# Mutating a minibinder against a CsoR family regulator

The target was a CsoR family transcriptional regulator from Bacillota.

Target sequence: MNSEKQVHSHVHDQEQAHSHVHTHEQTQAVLNRMSRAIGHMEAVKRMVEDNRDCSEVLIQIAAVRSAINNIGKLILEDHISHCIVDAVEHGDSQALEDLKNAIEQFVK

Starting binder sequence: NPNSSASLEKIAEIEDFMPILRRVAAKRLKKLRGKVAAAKKRGDDEEARKKERYIELAKEIEAELMEKLEEMKRAAQ

Predicted complex (target, then binder):
């Protein structure tokens, strides 16, 4: 499973090009949004620890929920784009079904 | 229980996906139309026809996904 597999996989360099479509910048943008949402939730936790008014806390919880939902939509938007390409260019009907399921689970 | 708070919230979330889907599909169609125009400009009729077929397939996929979203809305009611 060592050098022999590496020599054989050289013939398949074209197939690996698809896996390198995503850039570090795209991943980092999602991670930055996640970090902001985590920080916001930590602030809400402190409000609860300090016995802040329940209505005030619930307003902040709603804002965090909206931020998390928007992160999910961003991730799913990218996933939708890739699945459309796969279905169109490769005739991959399973990619379309998988996308339908992912949308259903996210809304669930 | 179509008037429950949970049912109404689920329907609103499904409806939020419709503009996302339209935006993603529009972006892909714009890219494909550009490829058709480029292929025609260099006289590559086979590539132009291939990309035109991709445009039609992408439209069909968008319509199928929109129907899935409508089905989910009906089920939530």
């Amino acid at each position: 499973m060592n050098s022999e597999k590496q020599v054989h996989s050289h013939v398949h360099d074209q197939e690996q090009a698809h896996s390198h479509v995503h850039t570090h910048e795209q991943t980092q943008a999602v991670l930055n949004r996640m970090s902001r949402a985590i920080g916001h939730m930590e602030a809400v936790k402190r409000m609860v620890e300090d016995n802040r008014d329940c209505s005030e806390v619930l307003i902040q919880i709603a804002a965090v929920r909206s931020a998390i939902n928007n992160i999910g939509k961003l991730i799913l938007e990218d996933h939708i784009s890739h699945c459309i390409v796969d279905a169109v260019e490769h005739g991959d009907s399973q990619a379309l079904e998988d996308l339908k399921n992912a949308i259903e689970q996210f809304v669930k | 229980n179509p008037n429950s708070s949970a049912s109404l919230e689920k329907i609103a979330e499904i409806e939020d996906f419709m503009p996302i889907l339209r935006r993603v599909a529009a972006k892909r169609l714009k890219k494909l139309r550009g490829k058709v125009a480029a292929a025609k400009k260099r006289g590559d009729d086979e590539e132009a026809r291939k990309k035109e077929r991709y445009i039609e397939l992408a439209k069909e996929i968008e319509a199928e996904l929109m129907e899935k979203l409508e089905e989910m809305k009906r089920a939530a009611q």

All structures and binding outcomes described here were computed predictions, not measurements.

Candidate 1. Applied to the starting design, Y54V was predicted to disfavor binding. Tyr54, on the binder's second helix, had rested against target Val88 and Glu89. Valine may have been too short to reach them, but the variant could not be placed reliably on the target, so its contacts were uncertain. The starting design remained the current lead.

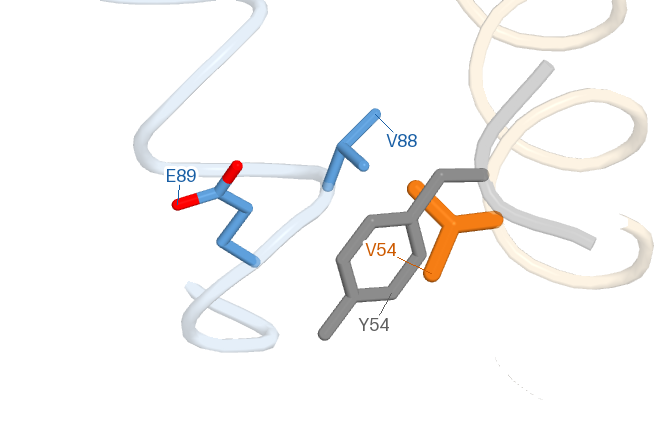
Y54V beside target Val88 and Glu89, with the old side chain in gray, the new one in orange and target residues in blue. Only one of the repeated predictions is pictured each time, with dashes for its possible hydrogen bonds; the text counts only contacts that most of the models share.

Candidate 2. The F17L variant far outperformed the current lead in predicted binding. On the binder's first helix, Phe17 had touched target Leu76, Phe106 and Val107, whereas leucine kept only Leu76. The contacts alone did not explain the gain, though a smaller hydrophobic side chain may have let the helix settle more comfortably. F17L was carried forward.

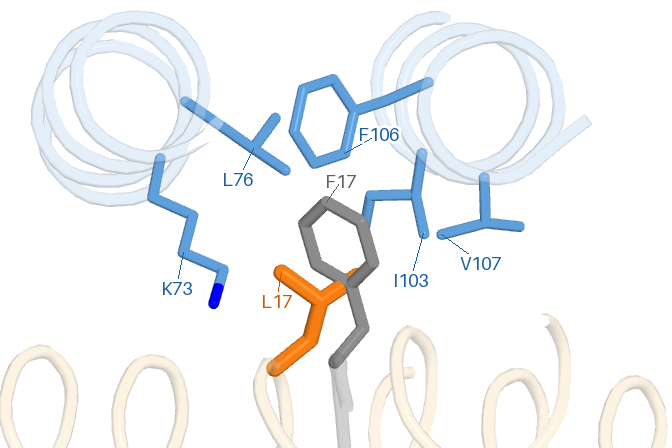
F17L with target Leu76, Phe106 and Val107.

Candidate 3. With R28Y, the modelled interface bound better. Arg28, on the binder's first helix, had contacted target Val85 and formed a salt bridge with Glu89. Tyrosine lay against target Ile84, Val85, Val88 and Glu89 and hydrogen-bonded to Glu89, while binder Leu65 gained contact with target Ile84 and Lys100. Tyrosine probably suited this patch because it could cover nonpolar surface while still offering the glutamate a polar partner. R28Y joined the current lead.

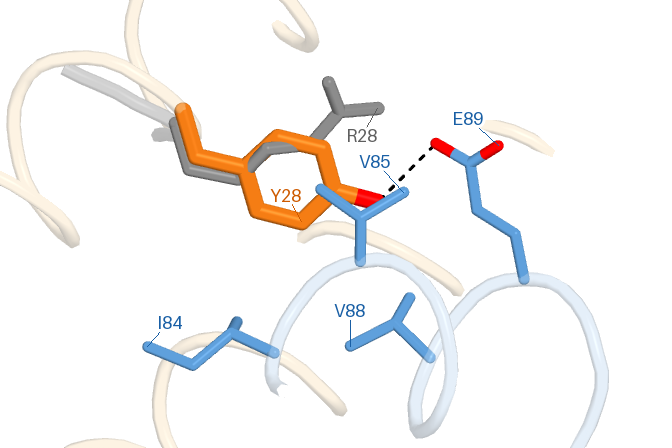
R28Y with target Ile84, Val85, Val88 and Glu89.

Candidate 4. Y54R was likely a wash for predicted binding. Like the tyrosine before it, binder Arg54 leaned on target Val88 and Glu89. Set beside the valine result, this suggested that reach mattered more here than an aromatic ring. The current lead kept Tyr54.

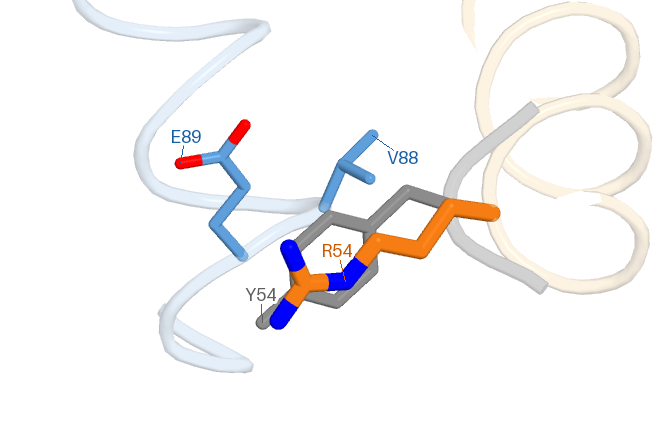
Y54R with target Val88 and Glu89.

Candidate 5. With the current lead as the baseline, E13N and L57K together left predicted affinity about level. On the binder's first helix, Asn13 retained glutamate's contact with target Val107 and added a hydrogen bond to Asn69, and binder Lys10 also met that valine. On the second helix, Lys57 touched target Val88 as leucine had, presumably through its hydrocarbon stem. Neither mutation was kept.

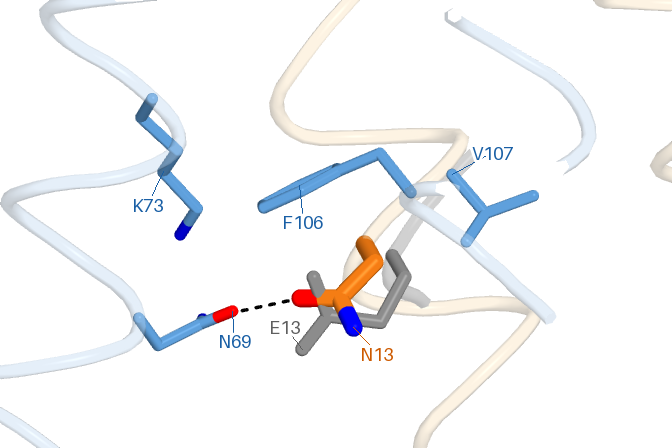
E13N with target Asn69 and Val107.

Candidate 6. I'd call I20N a loser for predicted binding. Ile20, on the binder's first helix, had nestled against target Lys73 and Glu77, which asparagine only grazed. Binder Asp16 also lost its close packing against target Lys73. Charged residues have nonpolar stems, and isoleucine probably covered these better than a small amide could. Ile20 stayed.

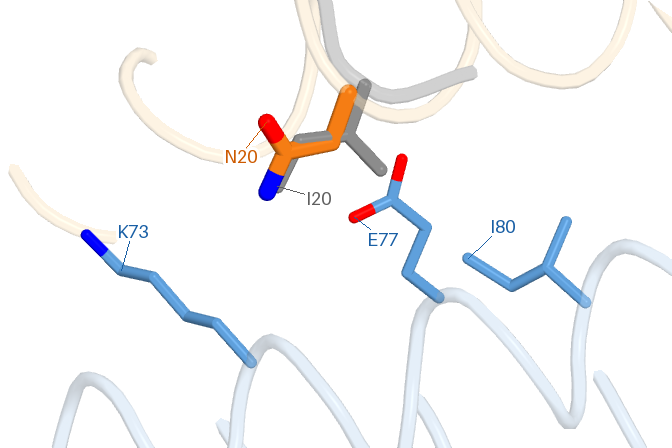
I20N with target Lys73, Glu77 and Ile80.

Candidate 7. Applied to the current lead, L17Y disfavored binding in the prediction. Binder Tyr17 kept target Leu76 and reached Phe106 and Val107, just as the original phenylalanine had. Both aromatic residues thus touched more of the target than leucine and fared worse, suggesting that a ring fitted this site poorly. Leu17 was retained.

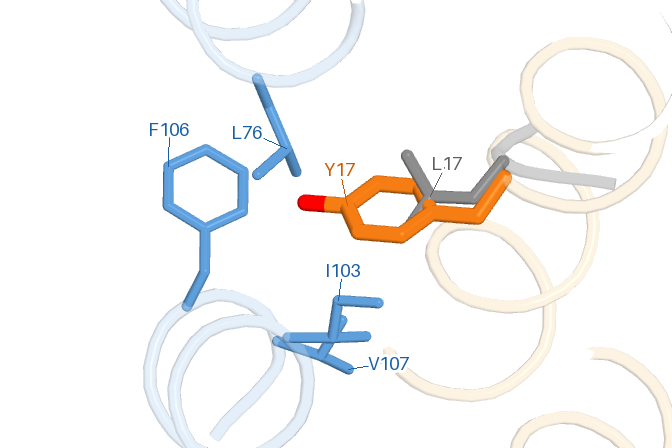
L17Y with target Leu76, Phe106 and Val107.

Candidate 8. The D16T variant's computed binding paralleled that of the current lead. Asp16, on the binder's first helix, had lain against target Lys73 and formed a salt bridge with it, while threonine offered a hydrogen bond instead. A neutral polar partner apparently served this lysine about as well as a charged one. The mutation was not adopted.

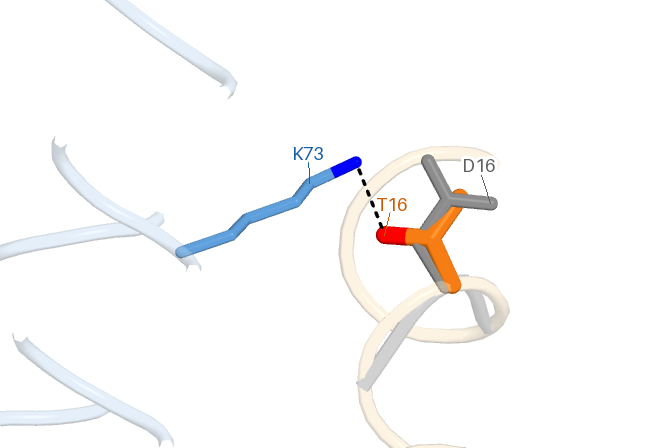
D16T with target Lys73.

Candidate 9. With E13L and K68F together, the interface was predicted to bind better. Binder Glu13 had touched only target Val107, whereas leucine also reached Asn69 and Phe106. On the binder's second helix, Phe68 gave up lysine's salt bridge to target Glu104, stayed against Lys100 and Glu104, and added Ile103. Elsewhere, binder Lys10 gained target Val107, and binder Leu65 lost target Leu96. Broader hydrophobic coverage was a plausible cause, but this comparison could not divide the credit. Both mutations were carried forward.

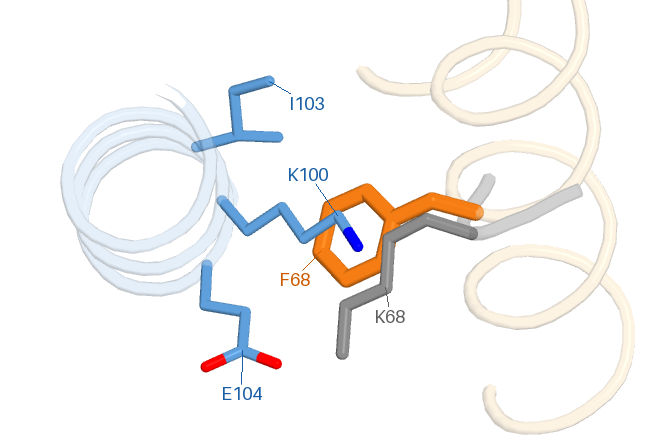
K68F with target Lys100, Ile103 and Glu104.

Candidate 10. M72A was likely a wash, as modelled. Met72, near the end of the binder's second helix, had contacted target Ile103 and Glu104, while alanine made no lasting contact. That packing seemed dispensable, perhaps because binder Phe68 covered the same residues. The current lead kept Met72.

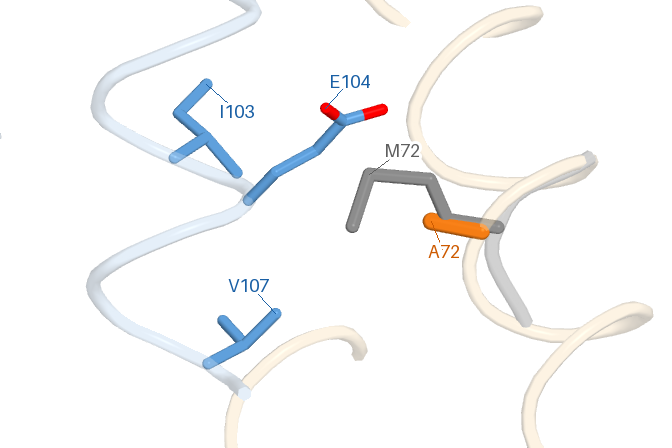
M72A with target Ile103, Glu104 and Val107.

Candidate 11. Relative to the current lead, L13Y lowered predicted affinity. Binder Tyr13 preserved leucine's contacts with target Asn69, Phe106 and Val107, hydrogen-bonded to Asn69 and reached Lys73. Binder Leu65 also regained target Leu96. These additions did not account for the decline, although the bulkier ring may have been awkward to accommodate. Leu13 stayed.

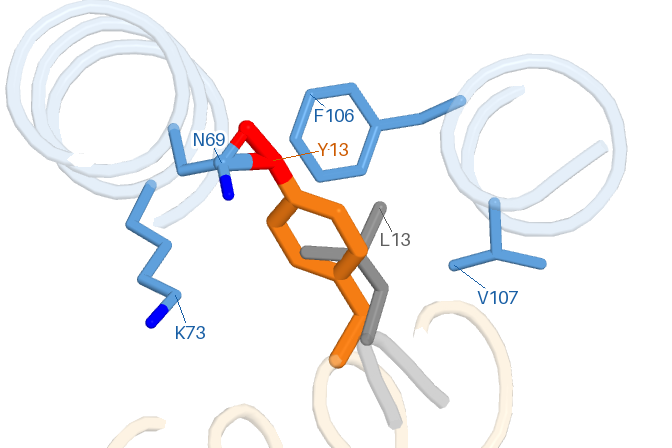
L13Y with target Asn69, Lys73, Phe106 and Val107.

Candidate 12. I'd call the pairing of L17W and I20K a loser for predicted binding, by a wide margin. Where binder Leu17 had touched only target Leu76, tryptophan also spread across Lys73, Glu77, Ile80 and Phe106. Binder Lys20 merely brushed target Glu77, giving up isoleucine's packing there and on Lys73. Binder Leu13 lost target Asn69 and Phe106, and target Leu96 exchanged binder Ile61 for Leu65. Crowding by tryptophan and repulsion between the new lysine and target Lys73 were both plausible, but could not be separated. Both mutations were discarded.

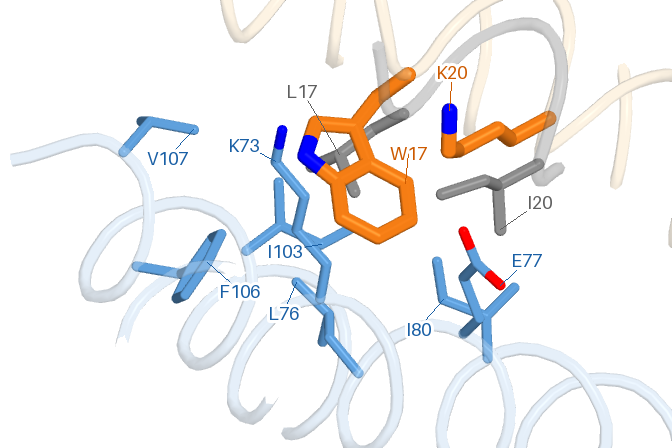
L17W and I20K with target Lys73, Leu76, Glu77, Ile80 and Phe106.

Candidate 13. Applied to the current lead, F68E was computed to be binding-neutral. Binder Glu68 held on to target Lys100 but lost the ring's contacts with Ile103 and Glu104. The ring therefore seemed unnecessary, which hinted, without proving it, that Leu13 had contributed more to candidate 9. Phe68 remained in place.

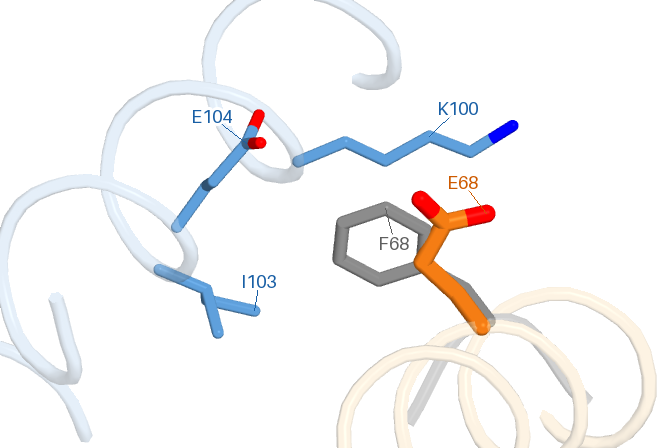
F68E with target Lys100, Ile103 and Glu104.

Candidate 14. The variant carrying L13E and Y54V underperformed the current lead in predicted binding. Binder Glu13 kept target Val107 and hydrogen-bonded to Asn69, but lost leucine's packing against Asn69 and Phe106. Binder Val54 scarcely reached target Val88 and lost Glu89, while binder Leu65 regained target Leu96. Because Y54V alone had been unfavorable earlier, the decline could not be pinned on L13E. Neither was kept.

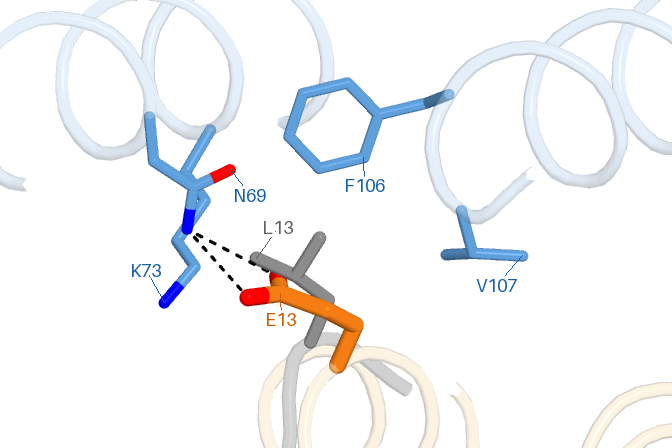
L13E with target Asn69, Phe106 and Val107.

Candidate 15. With Y28K and L69Q, the modelled interface bound far worse. Binder Lys28 formed a salt bridge with target Glu89 but abandoned tyrosine's contacts with Ile84, Val85 and Val88. On the binder's second helix, Gln69 lost leucine's hold on target Ile103. Binder Ile61 also came away from target Ala87, Val88 and Leu96, although binder Glu64 and Leu65 picked up that leucine. Lost hydrophobic packing probably outweighed the new charge pair, with each mutation's share unknown. The current lead was unchanged.

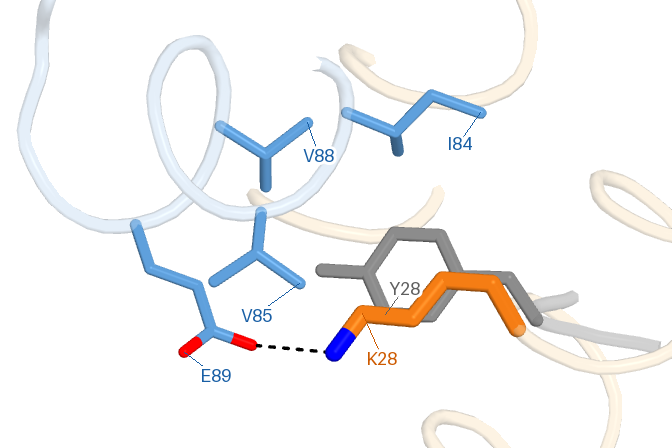
Y28K with target Ile84, Val85, Val88 and Glu89.

Candidate 16. A6E with E9A was likely a wash for computed binding. Early in the binder's first helix, position 6 made no persistent target contact as either residue. Binder Ala9 gave up glutamate's salt bridge to target Arg65 and its hydrogen bond to Asn69. Such bonds may have added little at the edge of the interface, where water competes for them. Neither mutation was adopted.

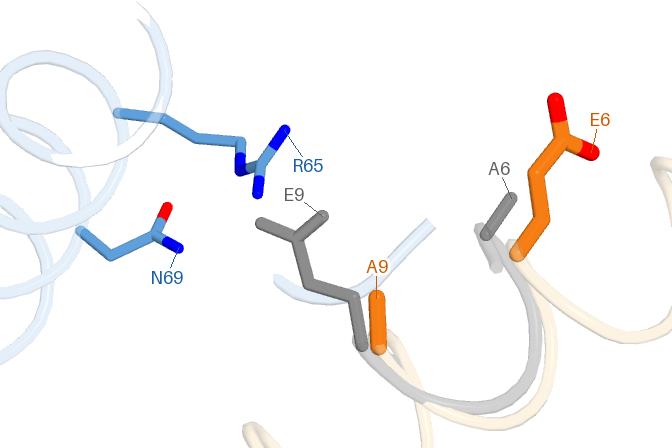
E9A and A6E with target Arg65 and Asn69.

The best design overall was candidate 9, which carried E13L, F17L, R28Y and K68F. It was predicted to bind far better than the starting design, and its interface was modelled with confidence.

Final binder sequence: NPNSSASLEKIALIEDLMPILRRVAAKYLKKLRGKVAAAKKRGDDEEARKKERYIELAKEIEAELMEFLEEMKRAAQ

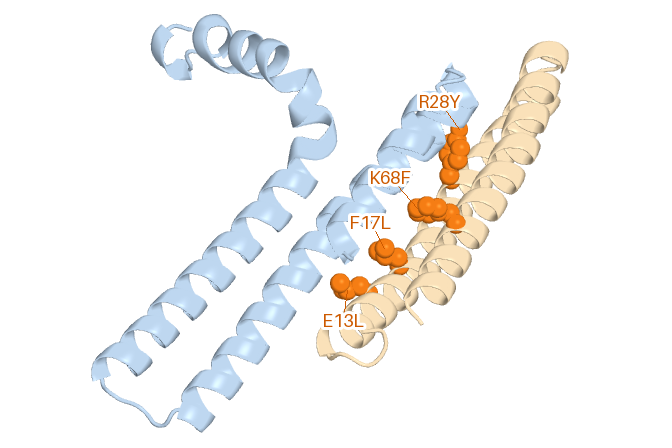
The whole final complex, with the target in pale blue, the binder in pale orange and side chains that differ from the start as orange spheres.

Against this target, the predictions favored well-fitted hydrophobic side chains along the binder's first helix: leucine at 17 against target Leu76, isoleucine at 20 across target Lys73 and Glu77, and leucine at 13 beside target Phe106 and Val107. They also favored tyrosine at binder position 28, covering target Ile84, Val85 and Val88 while hydrogen-bonding to Glu89. On the second helix, position 54 did best with a long side chain, either tyrosine or arginine. Binder Ile61, Leu65 and Leu69 supplied further nonpolar contacts, though none was tested alone.

Binder positions 6, 9, 16, 57, 68 and 72 tolerated the substitutions tried. The predictions argued against aromatic rings at 17, tyrosine at 13, asparagine at 20 and valine at 54, and against making 28 and 69 lysine and glutamine together. Across the series, how well a side chain fitted appeared to matter more than how much of the target it touched.